A nanobody series against a Burkholderiales coiled-coil protein

The target is a coiled coil domain-containing protein from Burkholderiales, possibly a single domain of it.

Target sequence: MSKKDVYIAKMNLQIAEMNETMRETMDELETKAKDARDDARDKYKEEIVKLREQSALAGQKLESMKTTAEDGWDSMVTEMEKVRDALVSSFNHFKSQIK

The site is largely helical. Target L13 and A16 offer nonpolar surface beside the acidic target residues E17, E20 and E24, and a later stretch supplies target R84, V88, N92 and K95.

Starting nanobody, 126 residues: EVQLVESGGGVVQPGGSLRLSCAASGFDFSKASFYWYRQAAGIERELIASIKANGRAFYVDSVKGRFTISRDNSENTMYLQMNSLRAEDTGLYYCAKPNDDDTSYVLATDEPDMVWGQGTLVTVSS

Modelled complex:
């Protein structure tokens, strides 16, 4: 029940929510692609792949935090939050384009 | 005015069960995501579960398999079914919803701007 354990549990849940949101977005795009041919949809699919890669990197950094010593913890939190913020910013930009 | 009211807390023995309710008003319940948090005395509030508007649920590992979050849009109520309770589950349980239900906002921060209930106390003691 340490502060590290609470942070890791929260971040694991947030990453899971992001991955599900991305999967739902991809399923919607694939459904629309069946109804129309559109080069723009290929570009949106490429952006989703990049977002999934960013999410995978976030998961990898979170796994490494589970084994990080106390004196490296603050630096790892800073890096983890930068990765999360970049991912959220990229997803917000993507969502604004498909409306 | 947005309000969340928890109920259903009480004293149970280890291995017992409780069902918590979070009654909501002042917003379109069907479009909101909800969260359960708990707080033991002297430590930080801990996120334990979430449920999205579409009904998808997420859990932290310490409660997965024992707790089930659900929603009833017709009653504007979210639930937390807690089974196989342990002493470490003792604490004050809060429901929460983000002020902004946009998925991007909810995922953006460590502490998104939330509406909180007052909490309901769960005590697991032998």
């Amino acid at each position: 029940m340490s502060k590290k354990d609470v942070y890791i549990a929260k971040m694991n849940l947030q990453i899971a929510e992001m991955n599900e949101t991305m999967r739902e977005t991809m399923d919607e795009l694939e459904t629309k692609a069946k109804d129309a041919r559109d080069d723009a949809r290929d570009k949106y699919k490429e952006e989703i792949v990049k977002l999934r890669e960013q999410s995978a990197l976030a998961g990898q950094k979170l796994e490494s935090m589970k084994t990080t010593a106390e004196d490296g913890w603050d630096s790892m939190v800073t890096e983890m939050e930068k990765v999360r913020d970049a991912l959220v910013s990229s997803f917000n930009h993507f969502k604004s384009q498909i409306k | 005015e947005v309000q969340l009211v928890e109920s259903g807390g009480g004293v149970v023995q280890p291995g017992g069960s409780l069902r918590l309710s979070c009654a909501a008003s002042g917003f379109d319940f069907s479009k909101a995501s909800f969260y359960w948090y708990r707080q033991a005395a002297g430590i930080e509030r801990e996120l334990i579960a979430s449920i999205k508007a579409n009904g998808r649920a997420f859990y932290v590992d310490s409660v997965k398999g024992r707790f089930t979050i659900s929603r009833d849009n017709s009653e504007n109520t979210m639930y937390l079914q807690m089974n196989s309770l342990r002493a470490e589950d003792t604490g004050l349980y809060y429901c929460a919803k983000p002020n902004d239900d946009d998925t991007s906002y909810v995922l953006a921060t460590d502490e998104p701007d939330m509406v909180w209930g007052q909490g309901t106390l769960v005590t697991v003691s032998s």

Numbering is sequential along each chain and follows no antibody scheme. Residues belong to the binder unless labelled as the target's. Nothing here is assayed: every structure and every effect on binding is a model's prediction. Each variant is built on and ranked against the best design so far, called the reference.

1. A quick pass on Y to I at position 59 predicts that it hurts binding. Y59, in CDR2, only grazes target L13, and the isoleucine variant cannot be placed reliably on the target. So marginal a contact does not explain the loss, though the ring may support the binder's own structure. Y59 stays.

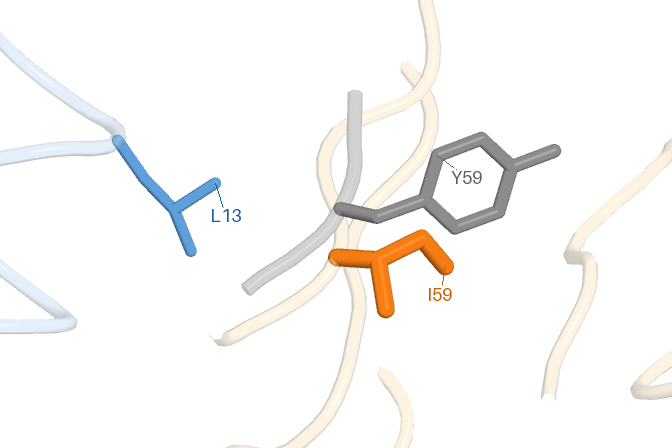
Y to I at position 59 near target L13, with the old side chain gray, the new one orange and target residues blue. These views use one predicted model apiece and draw its polar contacts as dashes; only those that persist from model to model count as bonds in the text.

2. Relative to the reference, S to R at position 50 weakens the predicted association. This CDR2 serine hydrogen-bonds to target E17, whereas arginine yields no dependable pose. A positive charge might seem to suit a glutamate, but there is probably too little room for so long a side chain. S50 stays.

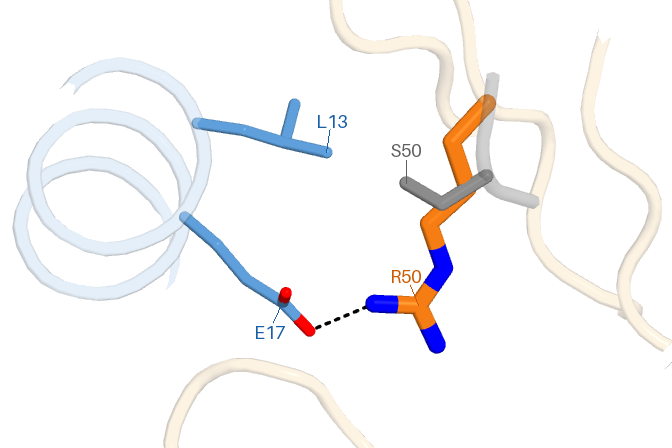
S to R at position 50, with target L13 and E17.

3. When D to Y at position 110 is modeled, the complex is stabilized. D110, in CDR3, forms salt bridges with target K10 and R84 but lies near the like charge of target E81. Tyrosine makes no lasting contact. Elsewhere, V106 gains packing against target N92 and E111 pairs with target K10, while L107 leaves target M18. The benefit may come from relieved repulsion or from the loop resettling. This variant becomes the reference.

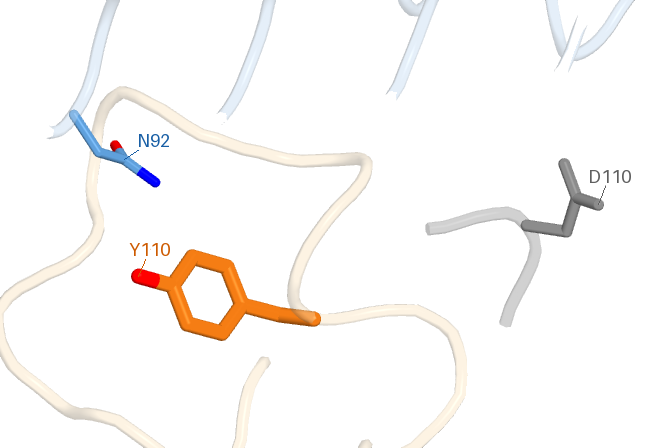
D to Y at position 110, with the old binder laid onto the new pose and target N92 drawn.

4. Against the target, the form with R to L at position 56 is predicted to perform far worse than the reference. R56, in CDR2, rests against target E20 and forms a salt bridge with it. With leucine, the model finds no convincing arrangement. A branched, nonpolar side chain probably suits this acidic patch poorly, and the substitution is dropped.

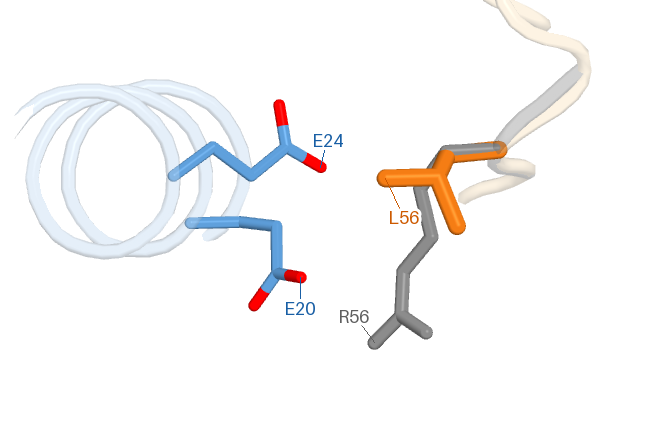
R to L at position 56, with the variant laid onto the earlier pose beside target E20 and E24.

5. Consider F to S at position 58 together with A to T at position 108. Predicted affinity is sharply lowered. The CDR2 ring of F58 covers target L13, A16, E17 and E20, while A108 in CDR3 only brushes target Q14 and V88. The variant's placement is uncertain. Losing the ring is the likelier cause, but the substitutions are not separated, and neither is kept.

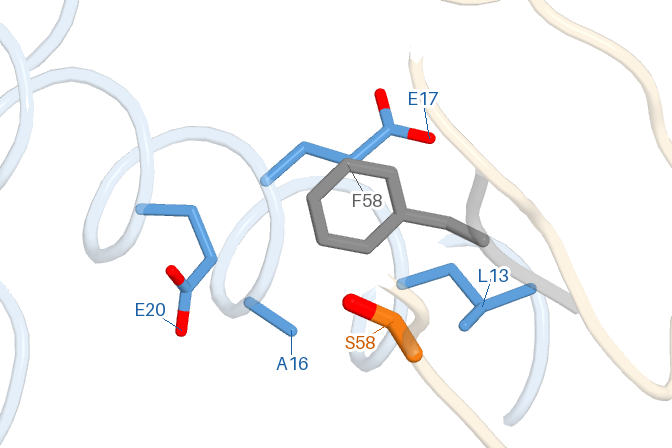
F to S at position 58, with target L13, A16, E17 and E20.

6. On a quick pass, R to K at position 56 seems to help modeled binding. Lysine keeps the packing against target E20 but lacks arginine's salt bridge, and V106 loses its contact with target N92. These losses do not explain the gain, although the positive charge is preserved beside the acidic patch. K56 joins Y110 in the reference.

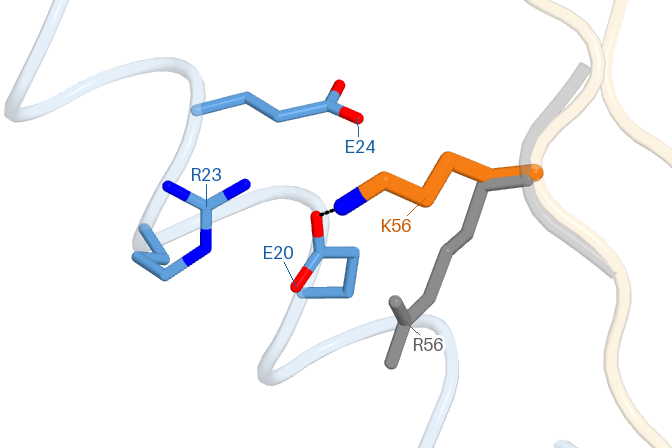
R to K at position 56, with target E20, R23 and E24.

7. Relative to the reference, S to T at position 50 with K to R at position 56 greatly weakens the computed association. In the reference, S50 now just reaches target L13 and K56 lies against target E20; the variant has no trustworthy pose. Arginine is compatible with the earlier poses, so crowding by threonine's extra methyl group is plausible but unproven. Both are discarded.

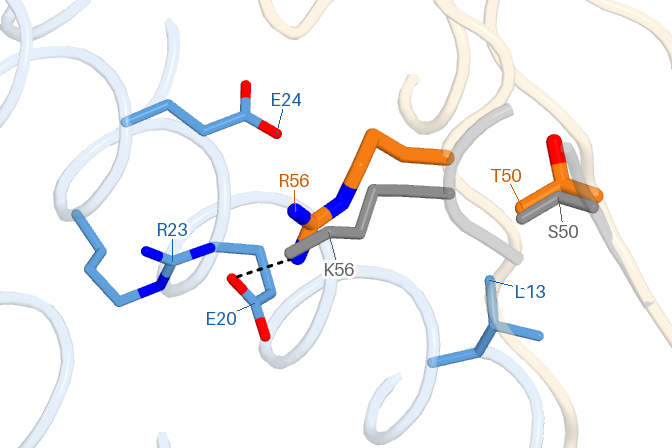
S to T at position 50 and K to R at position 56, with target L13, E20, R23 and E24.

8. When V to S at position 106 is modeled, the complex is destabilized. This CDR3 valine nestles against target M18 and V88, whereas serine only skims target V88. A small polar group presumably leaves this nonpolar patch poorly covered. The reference is unchanged.

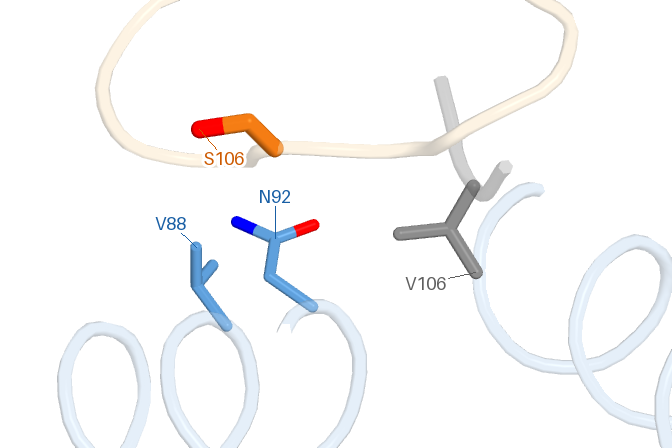
V to S at position 106, with the old binder laid onto the new pose beside target V88 and N92.

9. The form with S to Y at position 50 and Y to F at position 59 is predicted to perform far worse than the reference. Both original residues make only glancing contact with target L13, and no reliable complex emerges for the variant. Bulk at position 50 would fit the earlier results, though losing the Y59 hydroxyl may also matter. Neither is carried forward.

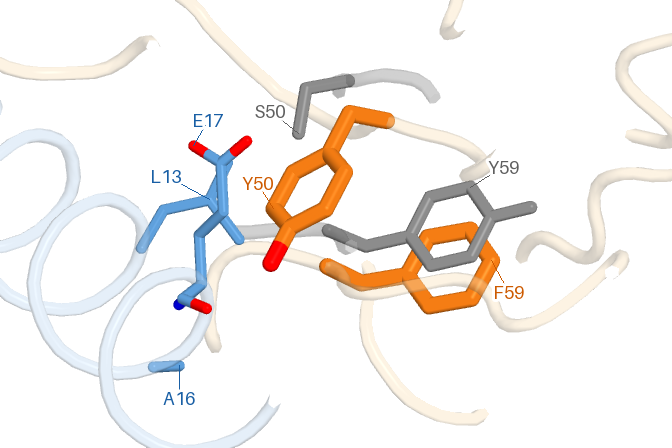
S to Y at position 50 and Y to F at position 59, with target L13, A16 and E17.

10. Consider F to W at position 58. The expected affinity falls far below that of the reference. Phenylalanine lies across target L13, A16, E17 and E20, while tryptophan leaves the binding mode unresolved. An aromatic ring alone appears insufficient, and the larger indole probably does not fit against the helix. F58 stays.

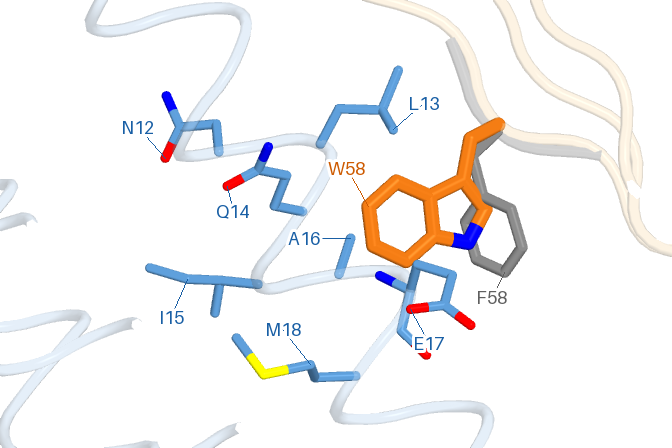
F to W at position 58, with the variant laid onto the earlier pose beside target N12 through M18.

11. A quick pass on E to T at position 111 predicts weaker binding. E111, in CDR3, is by now only in light contact with target K10, and threonine holds no steady contact. Y110 gains packing against target R84 and V88, apparently too little to compensate. The negative charge may be useful near the target's lysine even without a salt bridge. E111 stays.

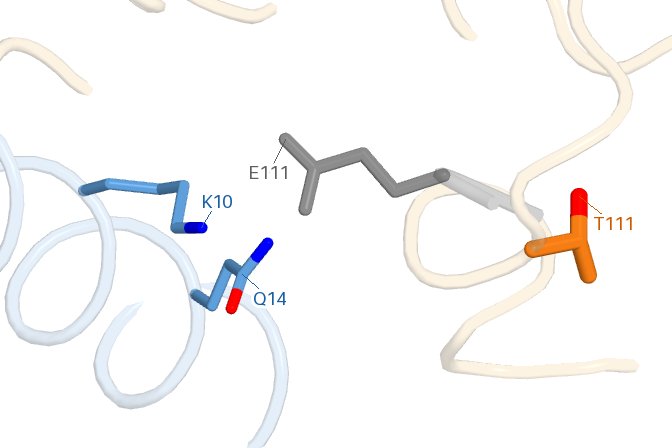
E to T at position 111, with target K10 and Q14.

12. Relative to the reference, V to L at position 106 with Y to D at position 110 greatly strengthens the predicted association. The pose shifts. Where valine lies against target M18 and V88, leucine makes a backbone hydrogen bond to target Q14. The restored aspartate lightly touches target K10 and R84, where tyrosine has no stable partner. Y35 in CDR1 gains packing and a hydrogen bond with target E17, D102 gains a salt bridge with target K95, and L47 leaves target K10. The gain may reflect this wider reseating, and neither substitution can be credited alone. Both enter the reference.

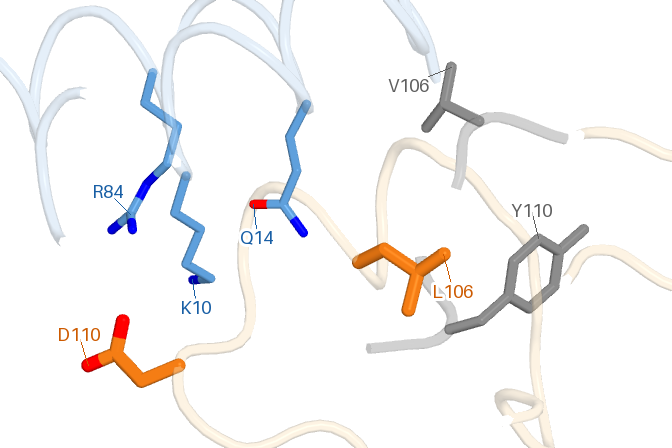
V to L at position 106 and Y to D at position 110, with the old binder laid onto the new pose beside target K10, Q14 and R84.

13. When Y to F at position 35 is modeled, the complex is strongly destabilized. Y35 leans on target E17 and hydrogen-bonds to it, and the phenylalanine variant cannot be positioned with confidence. Only the hydroxyl is removed, which suggests that its bond to the carboxylate is an important anchor. Y35 stays.

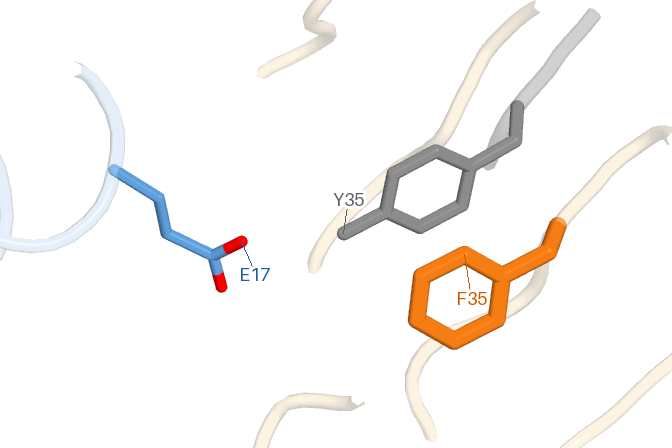
Y to F at position 35, with target E17.

14. Against the target, the form with P to E at position 112 is predicted to perform about on a par with the reference. Neither residue at this CDR3 position engages the target consistently, yet the pose moves. L47 meets target K10, Y105 meets target N92, and S104 makes a backbone hydrogen bond to target K95. Meanwhile, Y35 and T103 lose packing against target E17, and D102 loses its bridge to target K95. The changes may roughly cancel, and the reference keeps P112.

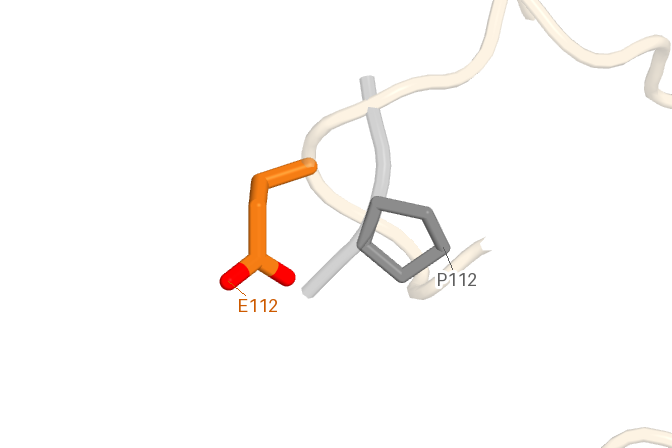
P to E at position 112, with the old binder laid onto the new pose and no target residue near enough to draw.

15. Consider K to R at position 56 together with D to G at position 102. Computed affinity is lowered. In a shifted pose, arginine adds salt bridges to target E20 and E24 but approaches the like charge of target R23. Glycine gives up the CDR3 salt bridge to target K95. Y35 and T103 lose their hold on target E17, while L47, Y105 and L106 gain packing against target K10, K95 and M18, respectively. The losses appear to outweigh the gains, and neither substitution is kept.

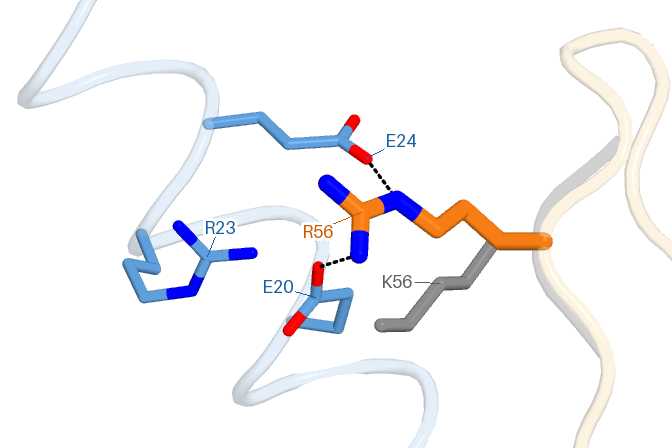
K to R at position 56, with the old binder laid onto the new pose beside target E20, R23 and E24.

16. On a quick pass, S to R at position 104 seems to hurt modeled binding badly. This CDR3 serine hydrogen-bonds to target N92, whereas arginine puts a positive charge near target K99. D102 also loses its bridge to target K95, and T103 loses its packing against target E17 and its hydrogen bond to target T21. Repulsion and bulk probably unsettle this whole stretch. S104 stays.

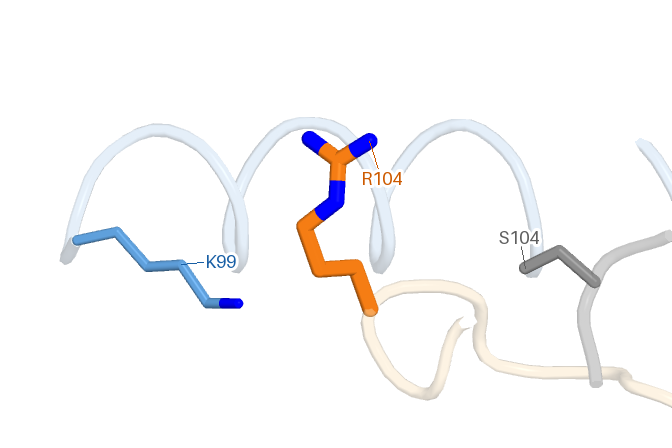
S to R at position 104, with the old binder laid onto the new pose beside target K99.

17. Relative to the reference, D to G at position 102 alone greatly weakens the predicted association. The salt bridge to target K95 disappears, and glycine offers no replacement. T103 loses its packing against target E17 and its hydrogen bond to target T21, and S104 loses its bond to target N92. The aspartate seems to hold its neighbors in place, and the milder loss in variant 15 suggests that R56 partly compensates there. D102 stays.

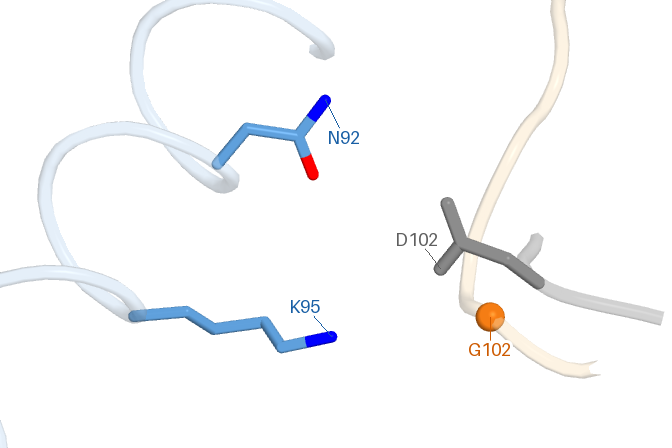
D to G at position 102, with target N92 and K95.

The best design of the series is variant 12, which differs from the start by R to K at position 56 and V to L at position 106. It ranks far above the start in the predictions, and its interface is modeled with moderate confidence.

Final sequence: EVQLVESGGGVVQPGGSLRLSCAASGFDFSKASFYWYRQAAGIERELIASIKANGKAFYVDSVKGRFTISRDNSENTMYLQMNSLRAEDTGLYYCAKPNDDDTSYLLATDEPDMVWGQGTLVTVSS

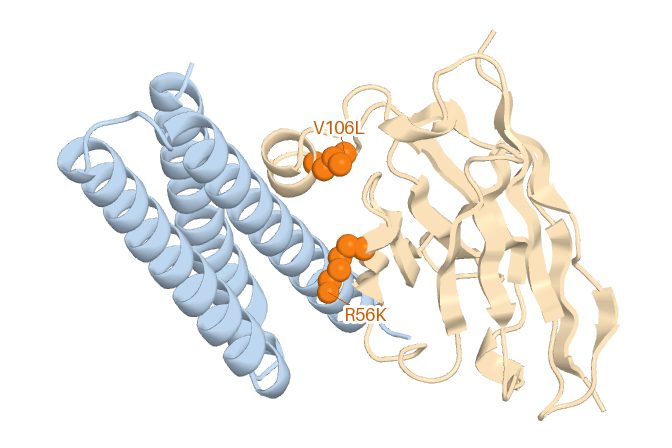
The whole final complex, with the target pale blue, the binder pale orange and the side chains that differ from the start as orange spheres.

The predictions favor a binder that meets target E17 with hydroxyl groups, from tyrosine at position 35 and a small serine at 50. Phenylalanine at 58 covers the helix around target L13 and A16, supported by the nonpolar L47 and V60. Beside target E20 and E24, N54 supplies hydrogen bonds and position 56 prefers a positive side chain, with lysine ahead of arginine in the direct comparison.

In CDR3, the predictions favor aspartate at 102 for target K95, and small hydrogen-bonding residues at 103 and 104 for target T21 and N92. A nonpolar run follows, with L106 making a backbone bond to target Q14, L107 covering target M11, M18 and V88, and A108 against target V88. Leucine at 106 is favored in combination with aspartate at 110, and glutamate is preferred to threonine at 111. The models disfavor larger residues at 50, leucine at 56, serine or tryptophan at 58, isoleucine at 59, glycine at 102, arginine at 104, serine at 106 and loss of the hydroxyl at 35, although serine at 58 and threonine or tyrosine at 50 are seen only in paired substitutions.